What a Nanobody Needs to Bind a YdhG-like Domain

A tryptophan, the only one in its chain, stood out on the target, a YdhG-like domain-containing protein from Bacilli. It lay in a mostly helical site, alongside alanines, valines and several acidic residues.

The target sequence was: MTKAITTVDQYIAAAPAERQATLKKVRQTIKAVLPEAVEKISYQMPTYHQGETIVHFACAKQHLGFYPTPSAITAFQEDLQPYKTSKGAVQFPFAQPIPYELIAVMTAWRLAEVKNKHA

The starting nanobody, 126 residues long, was: QVQLVESGGGLVQPGGSLRLSCAASGFSISSPSIKLLGWFRQAPGQGLEAVAAIYPNWGMIYYADSVKGRFTISRDNSKNTLYLQMNSLRAEDTAVYYCAAGNKYALFRPDSIAYWGQGTLVTVSS

Modelled complex:
Amino acid sequence: MTKAITTVDQYIAAAPAERQATLKKVRQTIKAVLPEAVEKISYQMPTYHQGETIVHFACAKQHLGFYPTPSAITAFQEDLQPYKTSKGAVQFPFAQPIPYELIAVMTAWRLAEVKNKHA
Amino acid sequence: QVQLVESGGGLVQPGGSLRLSCAASGFSISSPSIKLLGWFRQAPGQGLEAVAAIYPNWGMIYYADSVKGRFTISRDNSKNTLYLQMNSLRAEDTAVYYCAAGNKYALFRPDSIAYWGQGTLVTVSS
Repeated sequence: MTKAITTVDQYIAAAPAERQATLKKVRQTIKAVLPEAVEKISYQMPTYHQGETIVHFACAKQHLGFYPTPSAITAFQEDLQPYKTSKGAVQFPFAQPIPYELIAVMTAWRLAEVKNKHA
Repeated sequence: QVQLVESGGGLVQPGGSLRLSCAASGFSISSPSIKLLGWFRQAPGQGLEAVAAIYPNWGMIYYADSVKGRFTISRDNSKNTLYLQMNSLRAEDTAVYYCAAGNKYALFRPDSIAYWGQGTLVTVSS
């Protein structure tokens, strides 16, 4: 019987051992920006919700997937030029330093956008 | 025409305080094109270190771990000026301090900074 992953702790523990430290640091980075957010699993990904979904992240084989929504991808397009992006996602290769500060800034931008929308 | 002019550097004893100012001209620090306002430093023989930054569009503030609790970044949009209040100074804070304004958000990428100040020397020594 396959265990369901329902917490971010379980998600990180199930990831390849060589990725776990990185995933913990991504988690800590996001939680520091979003101390009031609900941390959960949605779409089989670590998810941070405060008013609405703020961000997700995922561990792919060769990259960290970061899902800050389409508006953030557009707003940060110049900062994201070195990376592969799609409508609502960006890929940060594990072979390069993970840009934790950029992740923090994009997360904070998303929180500000959500607060402005509901103000 | 665009200029960042720093002042307030100098010699100070350990435990002392200094307030750096950075007056901008030729652009507004509150312009939507300014993504980032910050202070960087370079100690002798070292690379540039980001010390503190403001993301003015929503007010997020960054501090390097080495200065948290001791340094405070602030700005006065009406005077078009960025500040760095430096308290509890230590010898390792000795550096040239640079004011910077960026048109990108990634603080640790050199190409994020559009404008640099000339630098002001801070020496912390007894």

Every structure and every change in binding described here came from computational prediction, and none was measured in a laboratory. Residues are numbered sequentially along each chain, without an antibody numbering scheme. Because the numbers overlap, target residues are always marked as the target's, and all others belong to the nanobody.

The starting design met the target through two of its variable loops, CDR2 and CDR3. Each mutant was built on, and compared with, the parent sequence, meaning the best design up to that point.

1. M60G+L107K changed both loops. M60 in CDR2 had rested on target A104, V105 and A108, while L107 in CDR3 only grazed target E101. Given these swaps, the model expected greatly diminished binding, and the parent sequence stayed. The mutant could not be placed on the target with confidence, so its contacts were unknown. Glycine may have removed useful packing and loosened the loop, but the lysine could also have contributed.

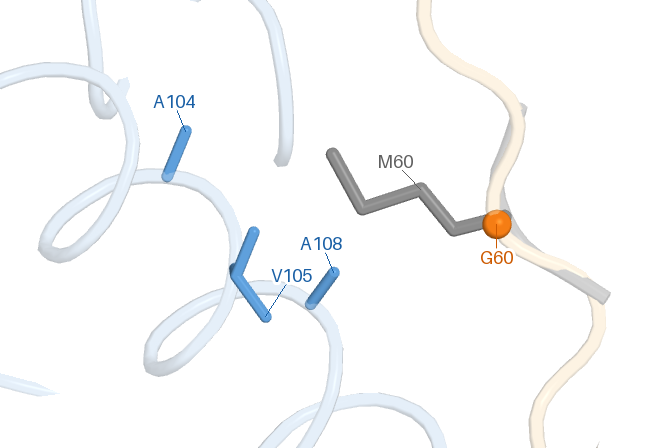
M60G is laid onto the earlier design's pose beside target A104, V105 and A108, with the old side chain gray, the new one orange and target residues blue. Here and below, any dashes link polar atoms that lie close in one sampled model; the description keeps to bonds found in a majority of the models.

2. M60Y+F108N replaced the same methionine, together with a CDR3 phenylalanine that lay against target E101. This mutant was predicted to bind more tightly and became the parent sequence. Y60 covered target V105 and A108, and N108 formed a hydrogen bond to target E101. A flat ring plausibly suited those small nonpolar residues, and an amide the acid, although this comparison could not divide the credit.

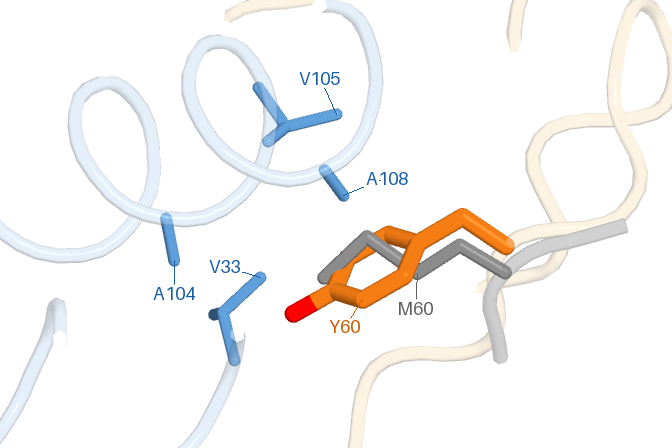
M60Y is shown with target V33, A104, V105 and A108.

3. A106Q lengthened a CDR3 alanine that touched target D79 and hydrogen-bonded to it through the nanobody's backbone. Computed binding strength was far lower than for the parent sequence, and alanine stayed. Q106 kept that bond, added one to the backbone of target D79 and reached target L102. However, R109 lost both its hydrogen bond to the backbone of target D79 and its contact with target P82. The glutamine probably displaced a more useful neighbor.

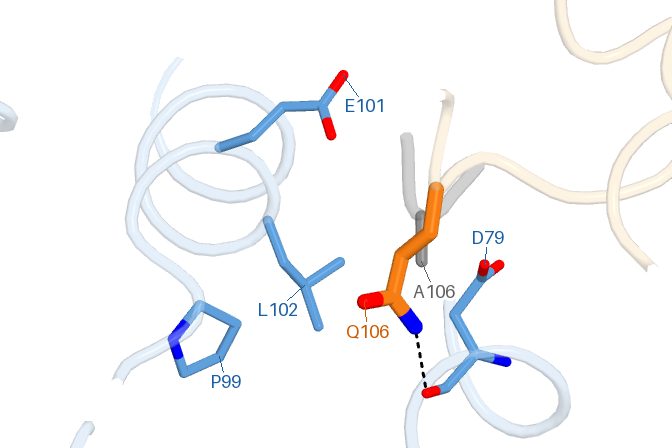
A106Q is shown with target D79, P99, E101 and L102.

4. Y105L removed a CDR3 ring that lay against target F76 and D79, at a position whose backbone also bonded to that aspartate. With leucine there, the model expected much weaker binding, and the swap was dropped. L105 retained the backbone bond and the contact with target F76 but no longer packed against target D79. Being nonpolar was apparently not enough, and the breadth of tyrosine may have let it cover both residues.

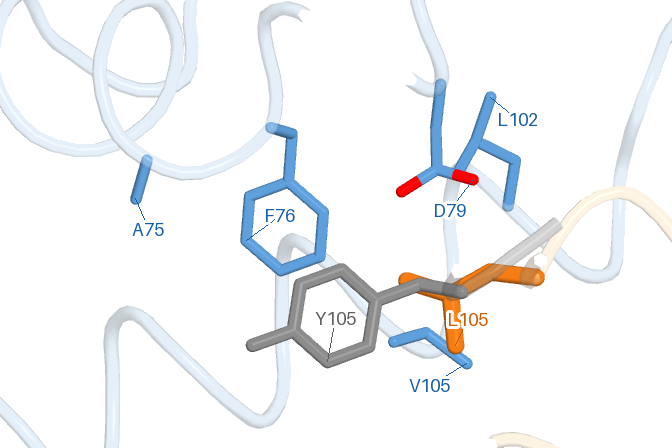
Y105L appears among target A75, F76, D79, L102 and V105.

5. Y62R+N108H altered two neighbors of target E101: Y62 in CDR2 had leaned on it, and N108 had hydrogen-bonded to it. The mutant was predicted to bind about as tightly as the parent sequence, which was retained. R62 formed a salt bridge with target E101, while H108 touched it without a hydrogen bond. The gain and loss may have canceled, or the charge pair may have earned little because water competes for such groups.

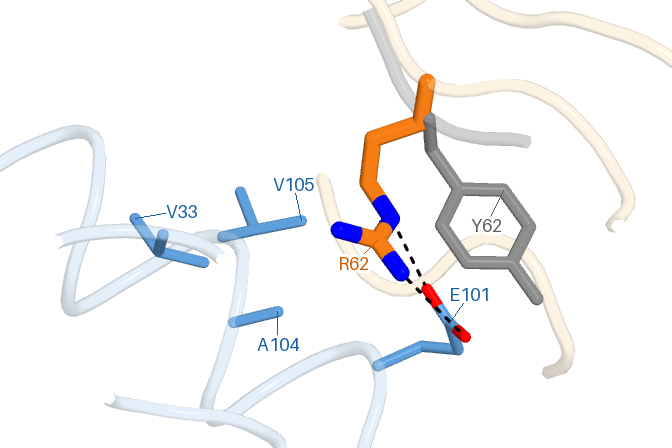
Y62R is shown with target V33, E101, A104 and V105.

6. W58V shrank a CDR2 tryptophan that spanned target V105, W109 and A112. Predicted binding strength rose, and this mutant became the parent sequence. V58 sat against target A108 and W109, while Y60 gained contact with target A104 and Y105 with target V105. The bulky ring had probably held the loops away from the helix, so a smaller residue let its neighbors settle.

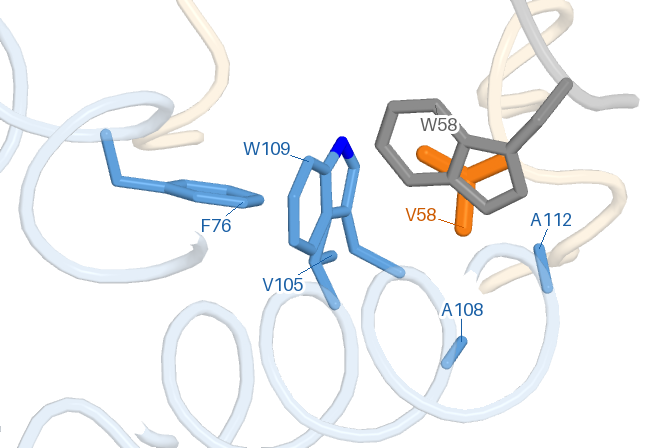
W58V is drawn beside target F76, V105, A108, W109 and A112.

7. V58Y+Y105H replaced the valine on target A108 and W109 and the tyrosine on target F76, D79 and V105. Given this pair, the model expected sharply diminished binding, and neither swap was kept. Y58 reached target A112 and bonded to the backbone of target V105, and H105 added a hydrogen bond to target D79. Yet Y60 lost target A104, and A106 stopped packing against target D79. Renewed bulk at 58, the smaller polar ring at 105, or both could have outweighed the new bonds.

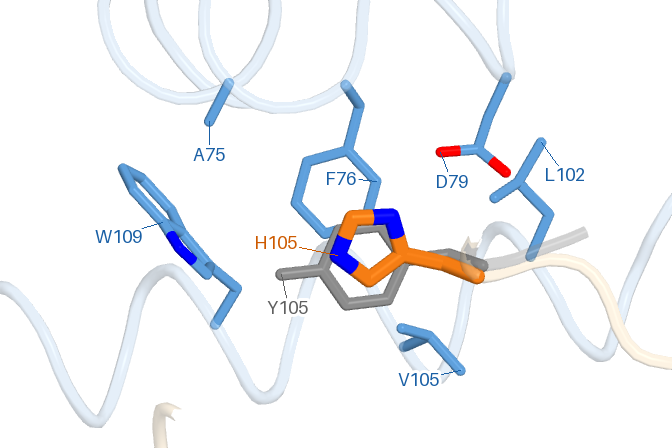
Y105H is shown with target residues including F76, D79 and V105.

8. Y105H+S112F paired the same swap of that tyrosine with a change to a CDR3 serine that only brushed target D79. This mutant was predicted to bind far less tightly, leaving the parent sequence in place. H105 again bonded to target D79, and F112 packed against it. Framework D65 gained a salt bridge with target K25 and L107 met target E101, but R109 lost its bond to the backbone of target D79. Histidine's presence in both this mutant and the previous one cast suspicion on it, though it was never tested alone.

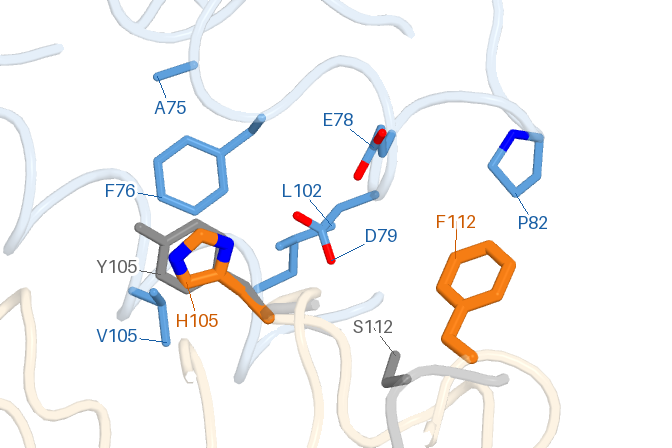
Y105H+S112F appears with target residues including F76, E78, D79 and P82.

9. Y55F+V58A trimmed two CDR2 residues, Y55 on target V105 and V58 on target A108 and W109. Modelled binding strength was higher, and both swaps entered the parent sequence. F55 and A58 kept the same partners, and A106 ceased packing against target D79, so the contacts did not explain the gain. Shedding a hydroxyl and some bulk may have allowed a more comfortable fit on the nonpolar helix face.

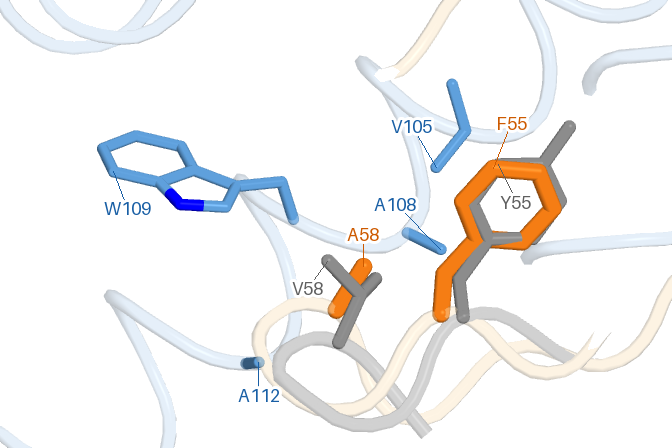
Y55F+V58A is shown with target V105, A108, W109 and A112.

10. A58L+N103S enlarged the alanine on target A108 and W109 and shortened a CDR3 asparagine that scarcely reached target E78. The model expected greatly reduced binding, and the mutant was set aside. L58 kept the alanine's partners, while S103 made no lasting contact. Salt bridges appeared from D65 to target K25 and from K104 to target E78, and Y105 reached target W109. However, Y60 lost target A104 and V105, and Y105 lost its backbone bond to target D79. Leucine may have wedged the loops out of position, though the serine's part was unresolved.

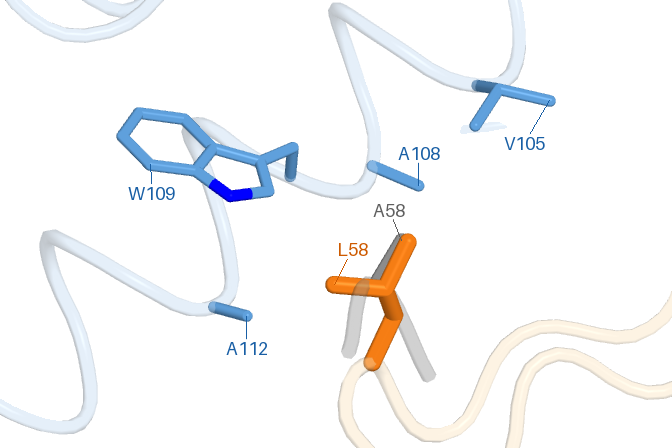
A58L is drawn beside target V105, A108, W109 and A112.

11. A58M+Y105R replaced that same alanine and the tyrosine covering target F76, D79 and V105. The mutant was predicted to hold the target much less tightly and was not carried forward. M58 additionally touched target V105. R105 formed a salt bridge with target D79 and bonded to the backbone of target A75, but lost target V105. Nearby, A106 gained target L102 and L107 gained target E101, while K104 left target E78. Matching charges apparently could not offset the lost ring, the longer residue at 58, or both.

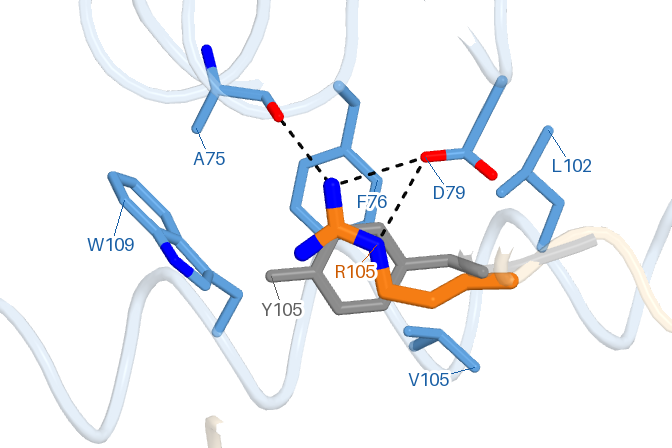
Y105R is shown with target residues including A75, F76, D79 and V105.

12. A58W restored the original tryptophan where alanine had touched target A108 and W109. Computed binding strength fell far below that of the parent sequence, so alanine remained. W58 added target V105 and A112 as partners, and A106 and L107 gained packing on target D79 and E101, respectively. But Y60 lost target A104, Y105 lost target V105 and K104 lost target E78. This single swap undid the tyrosine contacts gained in mutant 6, supporting the inference that bulk at 58 came at its neighbors' expense.

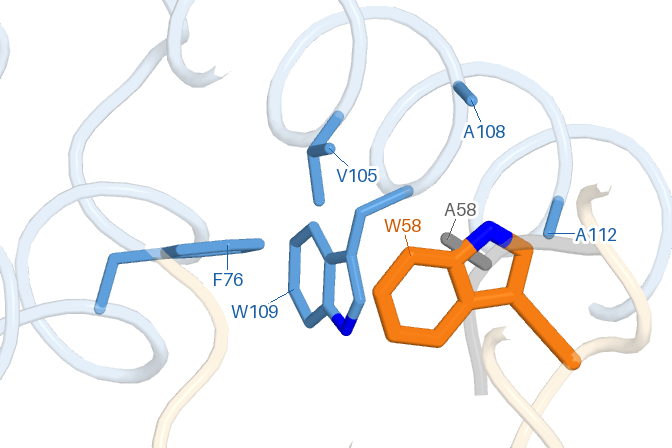
A58W appears among target F76, V105, A108, W109 and A112.

13. F55I+A58V put branched side chains in place of the ring on target V105 and the alanine on target A108 and W109. Given these swaps, the model expected much poorer binding, and the parent sequence stood. Both positions kept their partners, but R109 lost its bond to the backbone of target D79. Branching close to the CDR2 backbone may have shifted the nanobody enough to disturb CDR3.

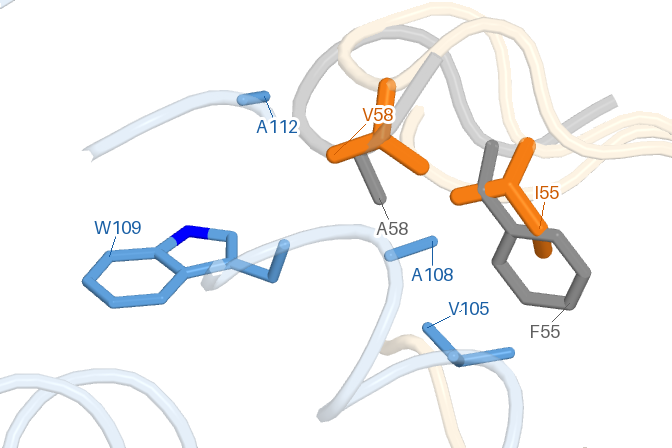
F55I+A58V is shown with target V105, A108, W109 and A112.

14. Y60F+R109E removed a hydroxyl and reversed a charge. Y60 had covered target V33, A104, V105 and A108, while R109 bonded to the backbone of target D79 and lay against target P82. The mutant was predicted to bind far less tightly and was discarded. No reliable arrangement of the complex emerged. A glutamate side chain cannot donate arginine's hydrogen bond and might be repelled by this acidic region, but a cost from the missing hydroxyl could not be excluded.

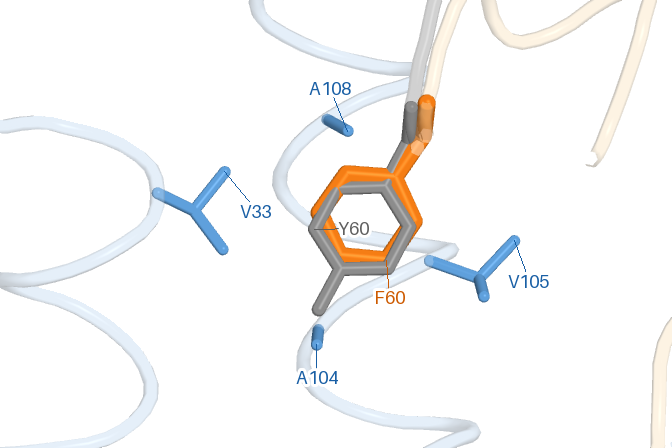
Y60F is drawn beside target V33, A104, V105 and A108.

15. K104N+Y105V shortened adjacent CDR3 residues, the lysine on target E78 and the tyrosine on target F76, D79 and V105. Predicted binding strength was much lower, and neither swap was retained. N104 only skimmed target E78 and D79. The new valine kept its backbone bond to target D79 and touched target F76, L102 and V105, and L107 met target E101. However, A106 and R109 lost their hydrogen bonds to target D79, suggesting that one or both longer side chains had helped align the loop.

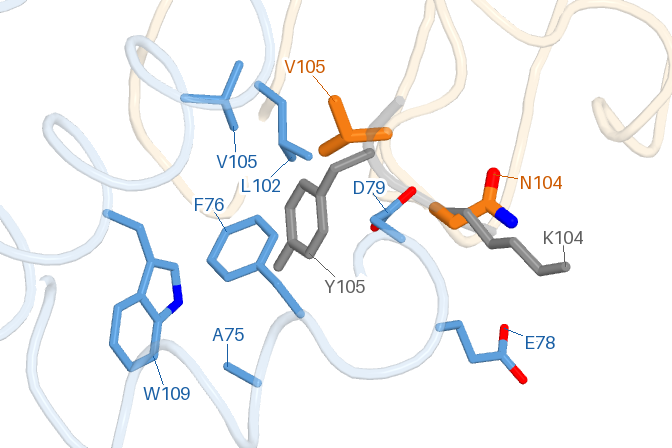
K104N+Y105V appears with target residues including F76, E78, D79, L102 and V105.

16. S33N+A58V changed a CDR1 serine with no stable hold on the target and the alanine against target A108 and W109. The model expected binding to be greatly diminished, so the parent sequence was unchanged. N33 likewise found no steady partner, V58 kept the alanine's contacts, and A106 gained packing on target D79. The contacts offered no explanation. A preference for alanine over valine fit the other results at 58, but an indirect effect of N33 remained possible.

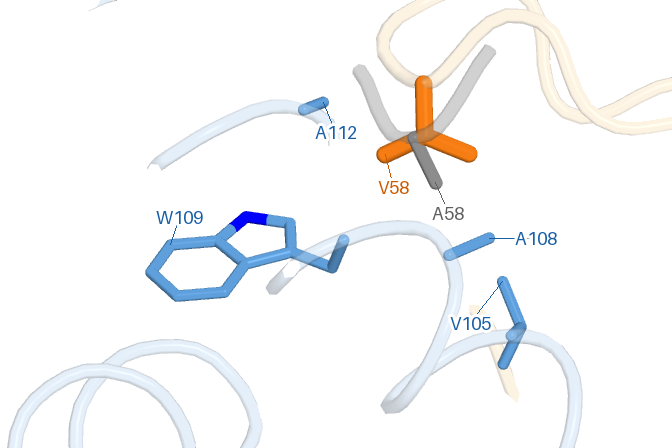
A58V is shown with target V105, A108, W109 and A112.

17. N108F returned the starting phenylalanine to a position where asparagine no longer made a persistent contact. Taken alone, this swap was predicted to leave binding about as tight as before, and asparagine stayed. F108 lay against target E101, Y60 gained a hydrogen bond to that glutamate, and A106 packed against target D79. Position 108 thus seemed tolerant, which pointed to M60Y as the likelier source of the gain in mutant 2, although the surrounding sequence had since changed.

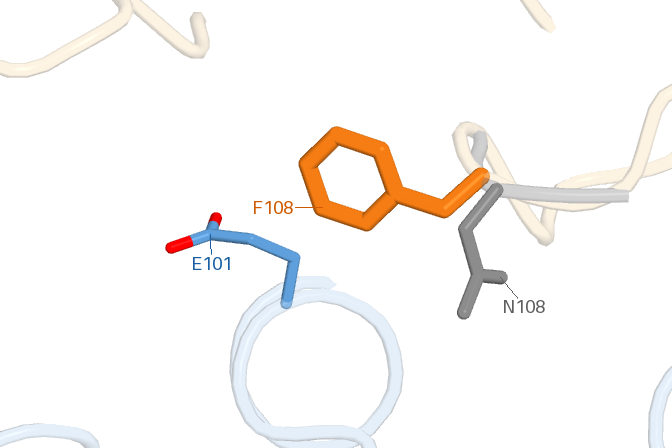
N108F is drawn beside target E101.

18. F55P+Y62L replaced two CDR2 rings, F55 on target V105 and Y62 on target E101. Modelled binding strength was far below that of the parent sequence, which was kept. The mutant's placement was too uncertain to assign contacts. Proline restricts the backbone and lacks an amide hydrogen, so it may have distorted CDR2, though losing either ring could also have mattered.

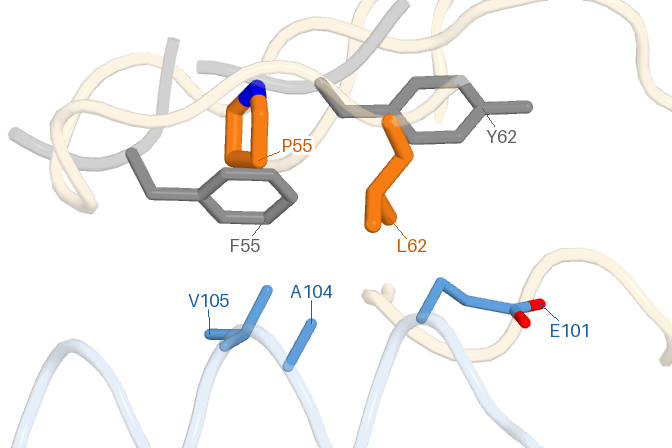
F55P+Y62L is shown with target E101, A104 and V105.

The best design overall was mutant 9, which differed from the start by Y55F+W58A+M60Y+F108N. It was predicted to bind far better than the starting nanobody, and its interface was modelled with confidence.

Its sequence was: QVQLVESGGGLVQPGGSLRLSCAASGFSISSPSIKLLGWFRQAPGQGLEAVAAIFPNAGYIYYADSVKGRFTISRDNSKNTLYLQMNSLRAEDTAVYYCAAGNKYALNRPDSIAYWGQGTLVTVSS

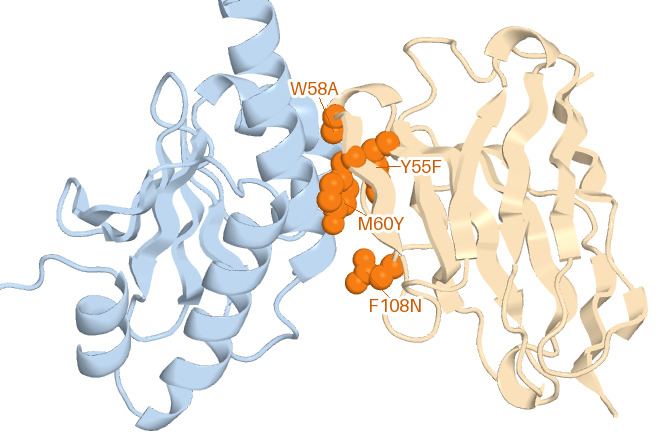
The whole final complex is shown with the target pale blue, the nanobody pale orange and the side chains that differ from the start as orange spheres.

In CDR2, the predictions favored aromatic rings around one very small residue. F55 lay on target V105, Y60 spread over target V33, A104, V105 and A108, and Y62 met target E101. Position 58, facing target A108 and W109, did best with alanine. The case against tryptophan there rested on single swaps, whereas the preferences at 55 and 60 came from pairs and were less certain. Positions near target E101 seemed more forgiving, with little predicted change from N108F or Y62R+N108H.

In CDR3, the predictions favored keeping the arrangement around target D79. This meant tyrosine at 105 to cover target F76, D79 and V105, a small alanine at 106, and backbone hydrogen bonds from both to the aspartate. Arginine at 109 held the backbone of target D79 and touched target P82, while lysine at 104 lay beside target E78.

The predictions argued against enlarging 58 or 106 and against replacing Y105. Less directly, they disfavored glycine at 60, isoleucine or proline at 55, and an acid at 109. Added hydrogen bonds and salt bridges often accompanied weaker predicted binding, so the favored side chains were those that fit their own place while leaving their neighbors seated on the target.